Researcher: Our target is a RelE/ParE family toxin from a Chloroflexota bacterium, the toxin half of a bacterial toxin-antitoxin pair. The stretch modelled may be one domain of it.
Target sequence: MPEVVYYETARGHEPVAVYVERLGRSGDKRDVAAILDLIVELEDRGSALRMPDARIIDRNARIFELRPRSHRIAYAEHGGCYVLLHAWRKQSQHLDRRALATAQRRLADWRDRHGEER
The binder is a nanobody, numbered sequentially along the chain shown.
Starting nanobody sequence: QVQLQESGGGLVQAGGSLTLSCAVSGLTSNLFEMGWFRQAPGKEREFVAAILLYTDKTYYTDSVKGRFTISRDNAKNTVFLQMNSLKPEDTAVYYCAASTLFRGRRFSRASGYDYWGQGTQVTVSS
How does this starting design sit on the toxin?

Modeller: All three of its CDR loops touch the toxin, mostly on helices. In CDR1, Phe32 lies against the target's Val20, Glu21 and Leu36. In CDR2, Tyr54 covers Gly24, Lys29, Val32 and Leu36, Thr55 sits on Ala33, and Lys57 forms a salt bridge with Asp37. In CDR3, Leu101 meets Tyr6 and Ala17, while Phe102 reaches Leu36, Ile39 and Val40 and hydrogen-bonds to Tyr6 through its backbone. Three CDR3 arginines face acids: Arg105 pairs with Asp44 and also contacts Glu43, Arg106 lies on Glu3, and Arg109 pairs with Glu3. All of this, structures and binding effects alike, is computed, and only experiments could confirm it.

Researcher: Take a mutant with Tyr54Val in CDR2 and Phe102Ile, Gly104Arg and Arg105His in CDR3. Is its binding to the toxin higher or lower than the starting design's?

Modeller: Much lower, by prediction. The model no longer settles on a trustworthy placement, so there are no new contacts to read. What is at stake is Tyr54's broad contact, Phe102's greasy one and Arg105's salt bridge with Asp44; Gly104 only grazes Ile39 and Glu43. A likely reason is that aromatic surface and positive charge are lost together, though no single mutation can be blamed. The starting design stays the incumbent.

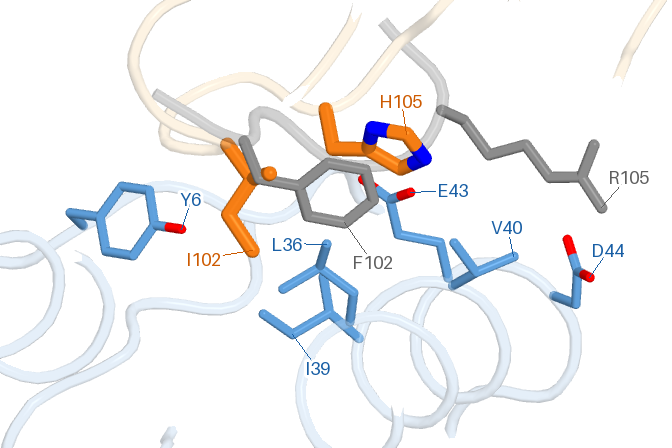
Phe102Ile and Arg105His, with the mutant laid onto the earlier design's pose, near target residues Tyr6, Leu36, Ile39, Val40, Glu43 and Asp44; old side chains are gray, new ones orange and the target's residues blue. Only one of the repeated predictions is pictured each time, with dashes for its possible hydrogen bonds; the text follows the consensus of the predictions, so the two can differ.

Researcher: Next, four CDR3 mutations: Leu101Ile, Phe102Ile, Arg106Met and Arg109Gly. Claim: this mutant and the incumbent bind the toxin about equally. True or false?

Modeller: False; the mutant is predicted to bind far worse. Again no reliable pose emerges. In the incumbent, Arg106 lies on Glu3 and its side chain hydrogen-bonds to the backbone of Val4, while Arg109 pairs with Glu3. Methionine and glycine carry no charge, so losing both positive partners of Glu3 probably hurts, but the two isoleucines arrive in the same step and the shares can't be separated. The incumbent is unchanged.

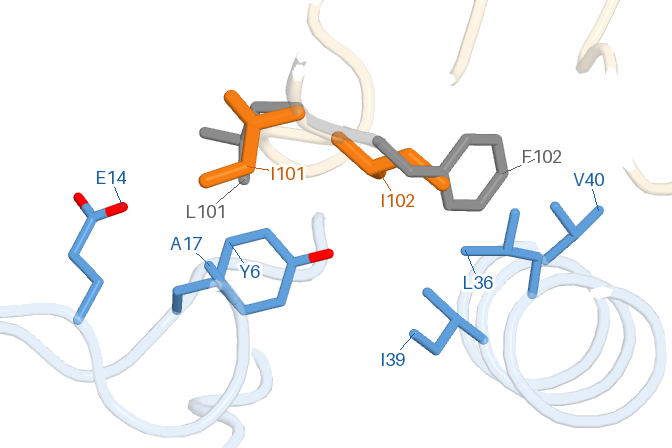
Leu101Ile and Phe102Ile, near target residues Tyr6, Glu14, Ala17, Leu36, Ile39 and Val40.

Researcher: Now Asn30Ser and Phe32Leu in CDR1, Leu53Trp in CDR2 and Leu101Val in CDR3. Is this mutant predicted to be the better binder?

Modeller: No, it is predicted worse. Leu32 only brushes Val20 and Val32, where Phe32 had firm contact with Val20, Glu21 and Leu36. Tyr54 also lets go of Leu36, and Val101 keeps Tyr6 but not Ala17. Residue 30 grazes Glu21, Gly24 and Arg25 either way, and residue 53 has no lasting contact before or after. The smaller side chain at 32 may leave nonpolar surface uncovered, but with four changes that stays a suspicion. The incumbent stands.

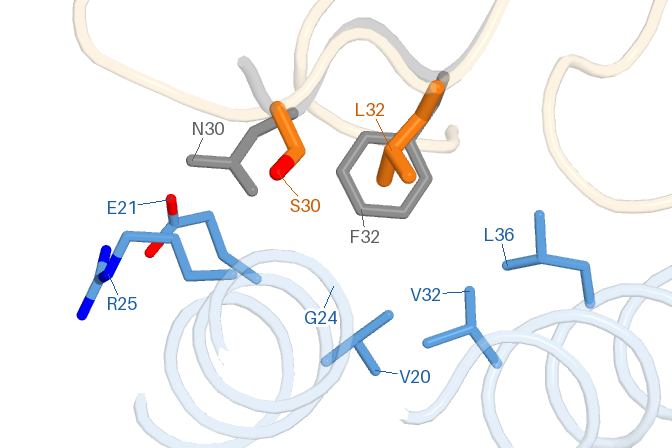
Asn30Ser and Phe32Leu, near target residues Val20, Glu21, Gly24, Arg25, Val32 and Leu36.

Researcher: A single mutation, then: Phe107Tyr in CDR3. Tell me whether it leaves the nanobody binding better or worse than the incumbent.

Modeller: Worse, according to the prediction. Yet neither Phe107 nor Tyr107 holds any lasting contact with the toxin, and the one recorded shift is a gain, Arg105 now resting on Met1. The contacts don't explain this result. The starting design remains the incumbent.

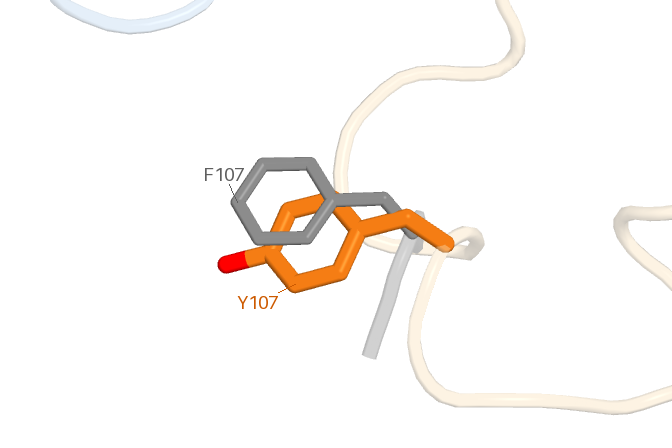
Phe107Tyr, with no target residue close enough to be drawn.

Researcher: Leu101Val by itself, in CDR3. Is binding gained or reduced?

Modeller: Gained, by prediction. Leu101 touches Tyr6 and Ala17; Val101 keeps only Tyr6. A shorter contact list doesn't account for an improvement, though valine is still nonpolar and so still suits this patch. Leu101Val is carried forward, and the mutant becomes the incumbent.

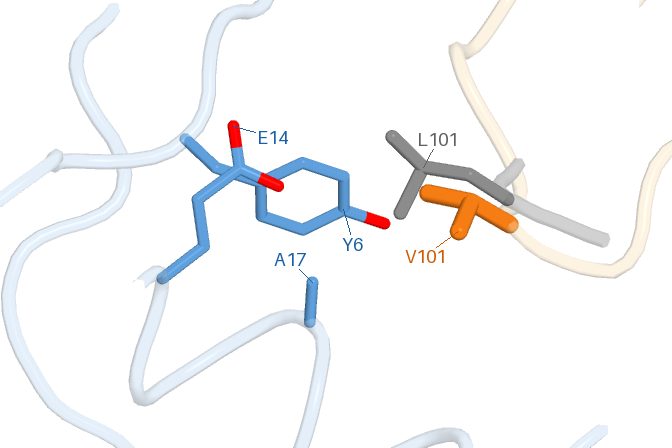
Leu101Val, near target residues Tyr6, Glu14 and Ala17.

Researcher: On that background, Phe32Met in CDR1. Will the toxin be bound less tightly?

Modeller: No, about equally tightly, as modelled. Phe32 touches Val20, Glu21 and Leu36; Met32 moves to Val20 and Val32, and Tyr54 loses its hold on Leu36. Methionine is also sizeable and nonpolar, which may be why it can stand in for the ring here. The mutation is not carried forward.

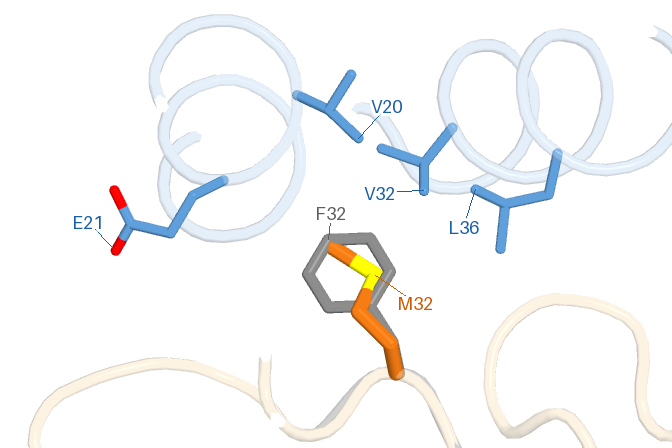
Phe32Met, near target residues Val20, Glu21, Val32 and Leu36.

Researcher: Next, Phe32Trp in CDR1 with Phe102Met, Arg103Thr and Gly104Phe in CDR3. Is binding higher or lower?

Modeller: Much lower, the prediction says, and the mutant has no dependable pose. Before the change, Phe102 spans Leu36, Ile39 and Val40, while Arg103 and Gly104 merely skim the toxin near Glu43. Two bulkier side chains, at 32 and 104, may crowd the interface, but the set can't be untangled. The incumbent keeps its place.

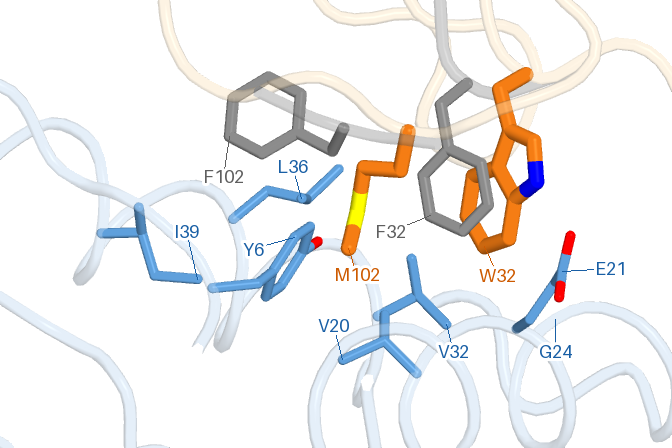
Phe32Trp and Phe102Met, near target residues Tyr6, Val20, Glu21, Gly24, Val32, Leu36 and Ile39.

Researcher: Ser29Leu and Asn30Ser in CDR1, with Thr100Leu and Ser108Pro in CDR3. Claim: this mutant and the incumbent bind about equally. True or false?

Modeller: False; the mutant is expected to bind far worse. Asn30's side chain hydrogen-bonds to the backbone of Gly24, and Ser30 has no steady contact. Leu29 grazes Arg25 instead of Glu21, residue 100 still skims Glu21, and residue 108 touches nothing lasting either way. Elsewhere Arg105 loses Glu43 and its salt bridge with Asp44, while Tyr54 trades Gly24 for Ala33. Arg103 does gain a salt bridge with Glu14. The lost polar and charged contacts plausibly outweigh that gain, with no one mutation singled out. The incumbent is unchanged.

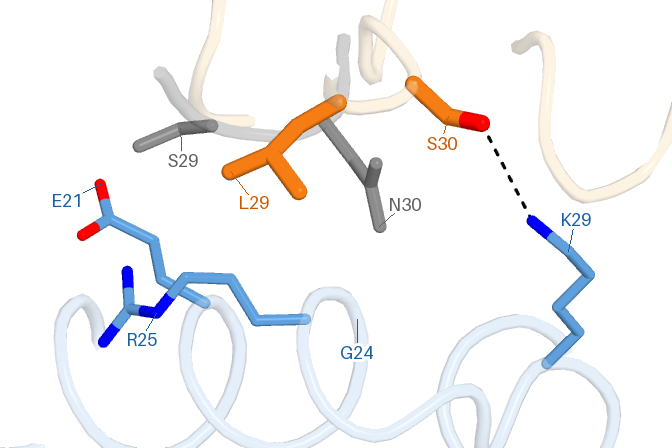
Ser29Leu and Asn30Ser, near target residues Glu21, Gly24, Arg25 and Lys29.

Researcher: Ser111Asp, in CDR3. Is this mutant predicted to be the better binder?

Modeller: No, it is predicted comparable. Neither serine nor aspartate at 111 makes a lasting contact with the toxin, which fits the lack of effect. The incumbent stays, without this mutation.

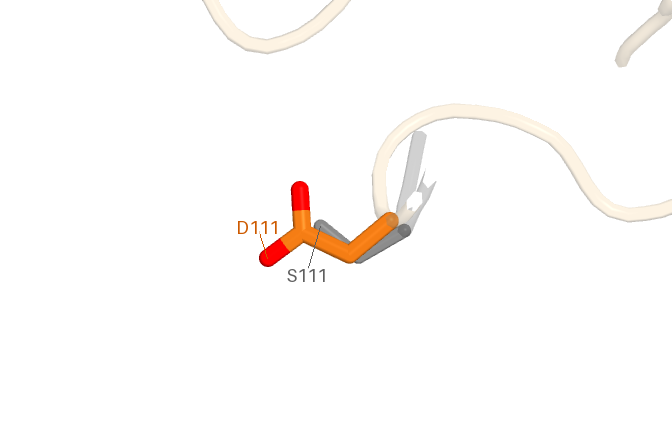
Ser111Asp, with no target residue close enough to be drawn.

Researcher: Ser29Asn, in CDR1. Does it leave the nanobody binding better or worse than the incumbent?

Modeller: Neither; predicted binding looks about equal. Ser29 grazes Glu21, whereas Asn29 hydrogen-bonds to Arg25. Both side chains are small and polar, so one modest polar contact may simply replace another. The incumbent carries on as it was.

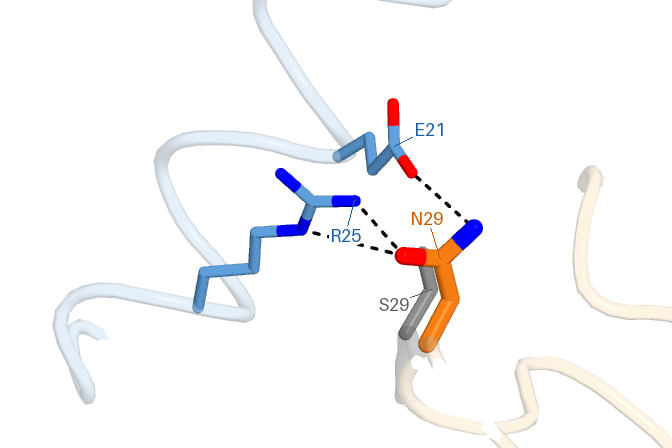
Ser29Asn, near target residues Glu21 and Arg25.

Researcher: Now four together: Phe32Met in CDR1, Lys57Arg in CDR2, and Phe107Tyr and Ser111Asp in CDR3. Is binding gained or reduced?

Modeller: Gained, by prediction. Arg57 keeps the salt bridge with Asp37 and adds contact with Val40. Met32 again meets Val20 and Val32, and residues 107 and 111 still touch nothing lasting. Around them, Leu52 reaches Leu36, Val101 reaches Ala17, and Tyr54 swaps Gly24 for Ala33, while Arg106 loses its hydrogen bond to Val4's backbone. Arginine's larger, still positive side chain may help, but Lys57Arg is never tested alone, so the credit stays with the set. All four are carried forward alongside Leu101Val, making a new incumbent.

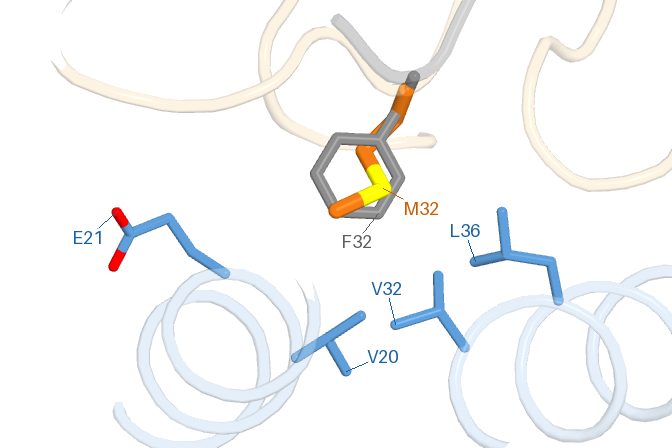
Phe32Met, near target residues Val20, Glu21, Val32 and Leu36.

Researcher: From there, Thr55Tyr in CDR2. Will the toxin be bound less tightly?

Modeller: Yes, far less tightly, in the prediction. Thr55 sits on Ala33; Tyr55 leaves it for Leu36 and a hydrogen bond to Asp37. The new contacts look respectable, so they don't explain the drop. Perhaps the larger side chain is too bulky for this spot. The incumbent holds.

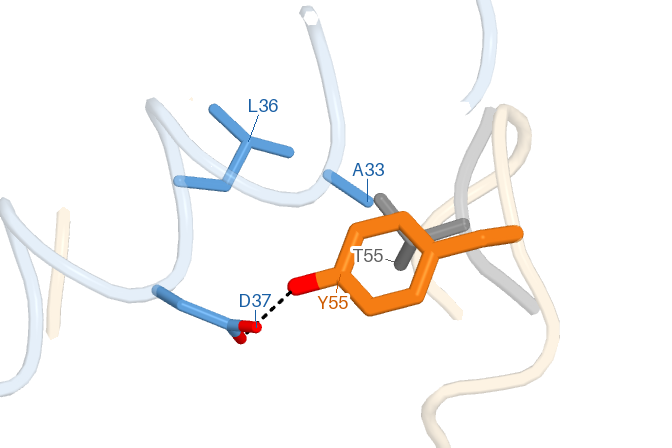
Thr55Tyr, with the old binder laid onto the new pose, near target residues Ala33, Leu36 and Asp37.

Researcher: Ser29Val in CDR1, Tyr54Ala in CDR2, and Phe102Tyr and Arg103Tyr in CDR3. Higher or lower binding?

Modeller: Much lower, as predicted. Ser29's hydrogen bond to Glu21 vanishes with valine. Ala54 only skims Val32, Ala33 and Leu36, and loses Lys29. Tyr103 gives up Arg103's salt bridge with Glu14 and just grazes Val4 and Glu43. Tyr102, by contrast, keeps every listed contact of Phe102. The lost aromatic surface and charge probably matter, in proportions that can't be assigned. The incumbent is unchanged.

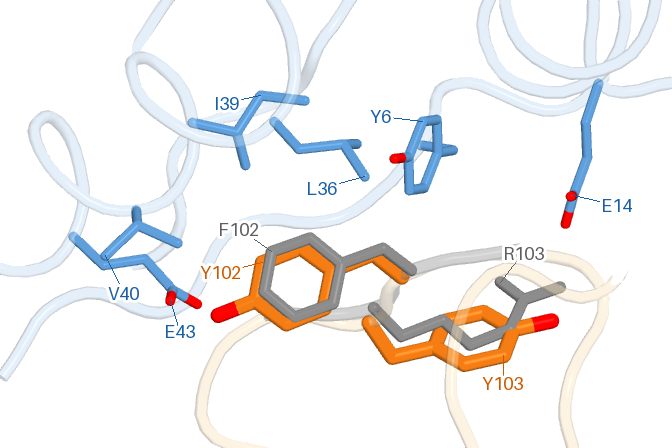
Phe102Tyr and Arg103Tyr, near target residues Tyr6, Glu14, Leu36, Ile39, Val40 and Glu43.

Researcher: Phe102Leu alone, in CDR3. Claim: the mutant and the incumbent bind about equally. True or false?

Modeller: False; the mutant is predicted to bind far worse. Leu102 keeps the backbone hydrogen bond to Tyr6 and the contacts with Leu36 and Ile39, but drops Val40. Leu52 also loses Leu36, and Arg105 exchanges a hydrogen bond to Met1's backbone for plain contact with Met1. Leucine is nonpolar but smaller and without a ring, so it likely fills this greasy site less well. The incumbent remains.

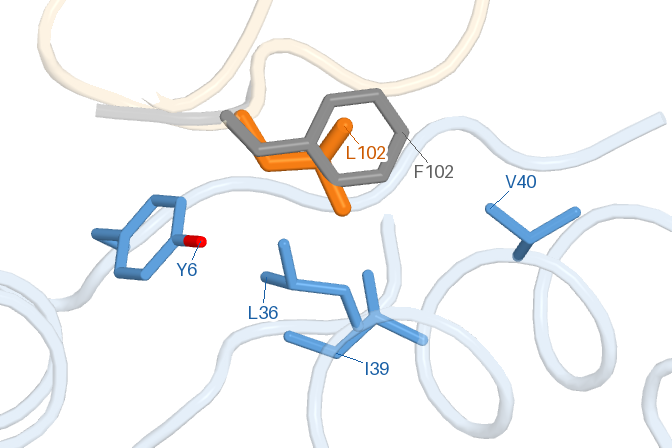
Phe102Leu, near target residues Tyr6, Leu36, Ile39 and Val40.

Researcher: Tyr54Trp, in CDR2. Is this mutant predicted to be the better binder?

Modeller: No, it is predicted worse. Trp54 still covers Lys29, Val32 and Leu36, and trades Ala33 for Gly24. With so much contact kept, the list explains little; tryptophan's extra bulk may suit the site less well. Tyr54 stays in the incumbent.

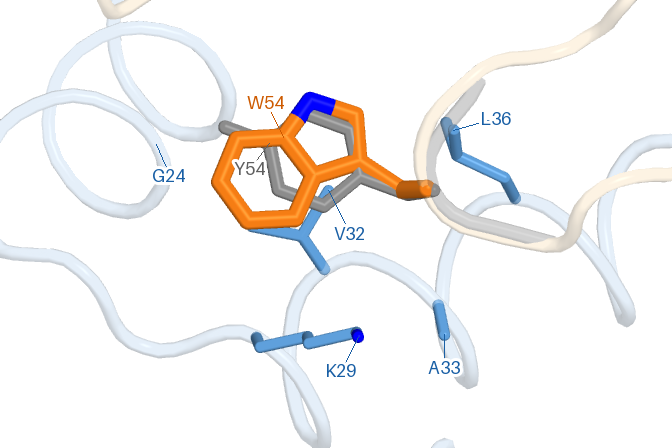
Tyr54Trp, near target residues Gly24, Lys29, Val32, Ala33 and Leu36.

Researcher: And Tyr54Ile at the same position. Better or worse than the incumbent?

Modeller: Far worse, by prediction. Ile54 keeps Val32 and Ala33 but loses Lys29 and Leu36, and Arg57 comes off Val40. Isoleucine is smaller and has no ring, so it probably covers too little of the helices. The incumbent is not replaced.

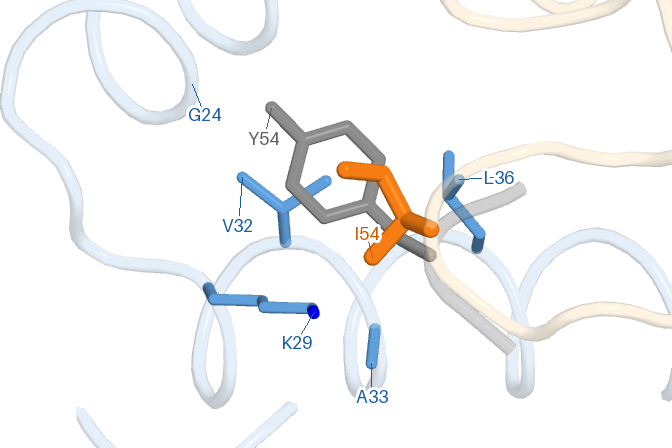
Tyr54Ile, near target residues Gly24, Lys29, Val32, Ala33 and Leu36.

Researcher: Which design is best overall, then?

Modeller: The one carrying Leu101Val, Phe32Met, Lys57Arg, Phe107Tyr and Ser111Asp. It is predicted to bind far better than the starting design, with a confidently modelled interface.
Final nanobody sequence: QVQLQESGGGLVQAGGSLTLSCAVSGLTSNLMEMGWFRQAPGKEREFVAAILLYTDRTYYTDSVKGRFTISRDNAKNTVFLQMNSLKPEDTAVYYCAASTVFRGRRYSRADGYDYWGQGTQVTVSS

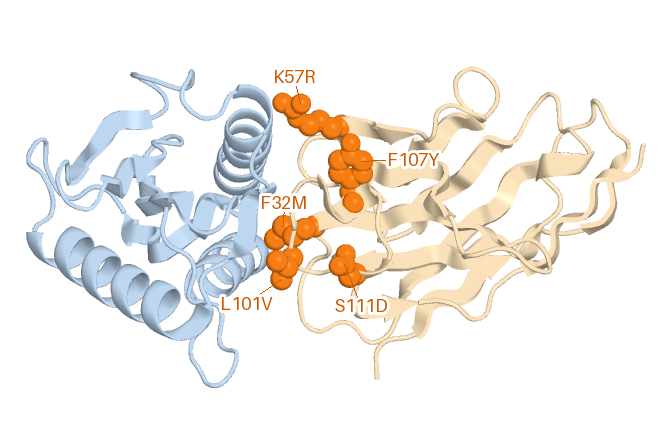
The whole final complex, with the target pale blue, the binder pale orange, and the side chains that differ from the start shown as orange spheres.

Researcher: What does this toxin want from a binder?

Modeller: The predictions favor aromatic residues at two binder positions. Phe102 covers the target's Leu36, Ile39 and Val40, and leucine alone there costs a great deal; isoleucine, methionine and tyrosine appear only in failing groups. Tyr54 covers Lys29, Val32, Ala33 and Leu36, and both tryptophan and isoleucine do worse.

Around them, size seems to matter. Position 55 favors a small threonine beside Ala33 over tyrosine. Position 101 favors valine over leucine, and position 32 accepts phenylalanine or methionine equally when tested alone.

Positive charge suits the toxin's acids: residue 57 facing Asp37, Arg103 facing Glu14, Arg105 near Glu43 and Arg109 facing Glu3. That case is softer, because those positions change only within groups. Arginine at 57 comes with a gain, but not in isolation. Arg106's hydrogen bond to Val4 seems dispensable, since the best design lacks it.

At the edge, position 29 tolerates serine or asparagine, and Asn30 offers a useful-looking hydrogen bond to Gly24. Residue 107 is a caution: tyrosine there is predicted to hurt the starting design, yet it sits in the best one, so its effect may depend on its surroundings.

What to avoid, on these predictions, is shrinking the aromatics at 54 and 102, adding bulk at 55, or stripping several charged contacts at once.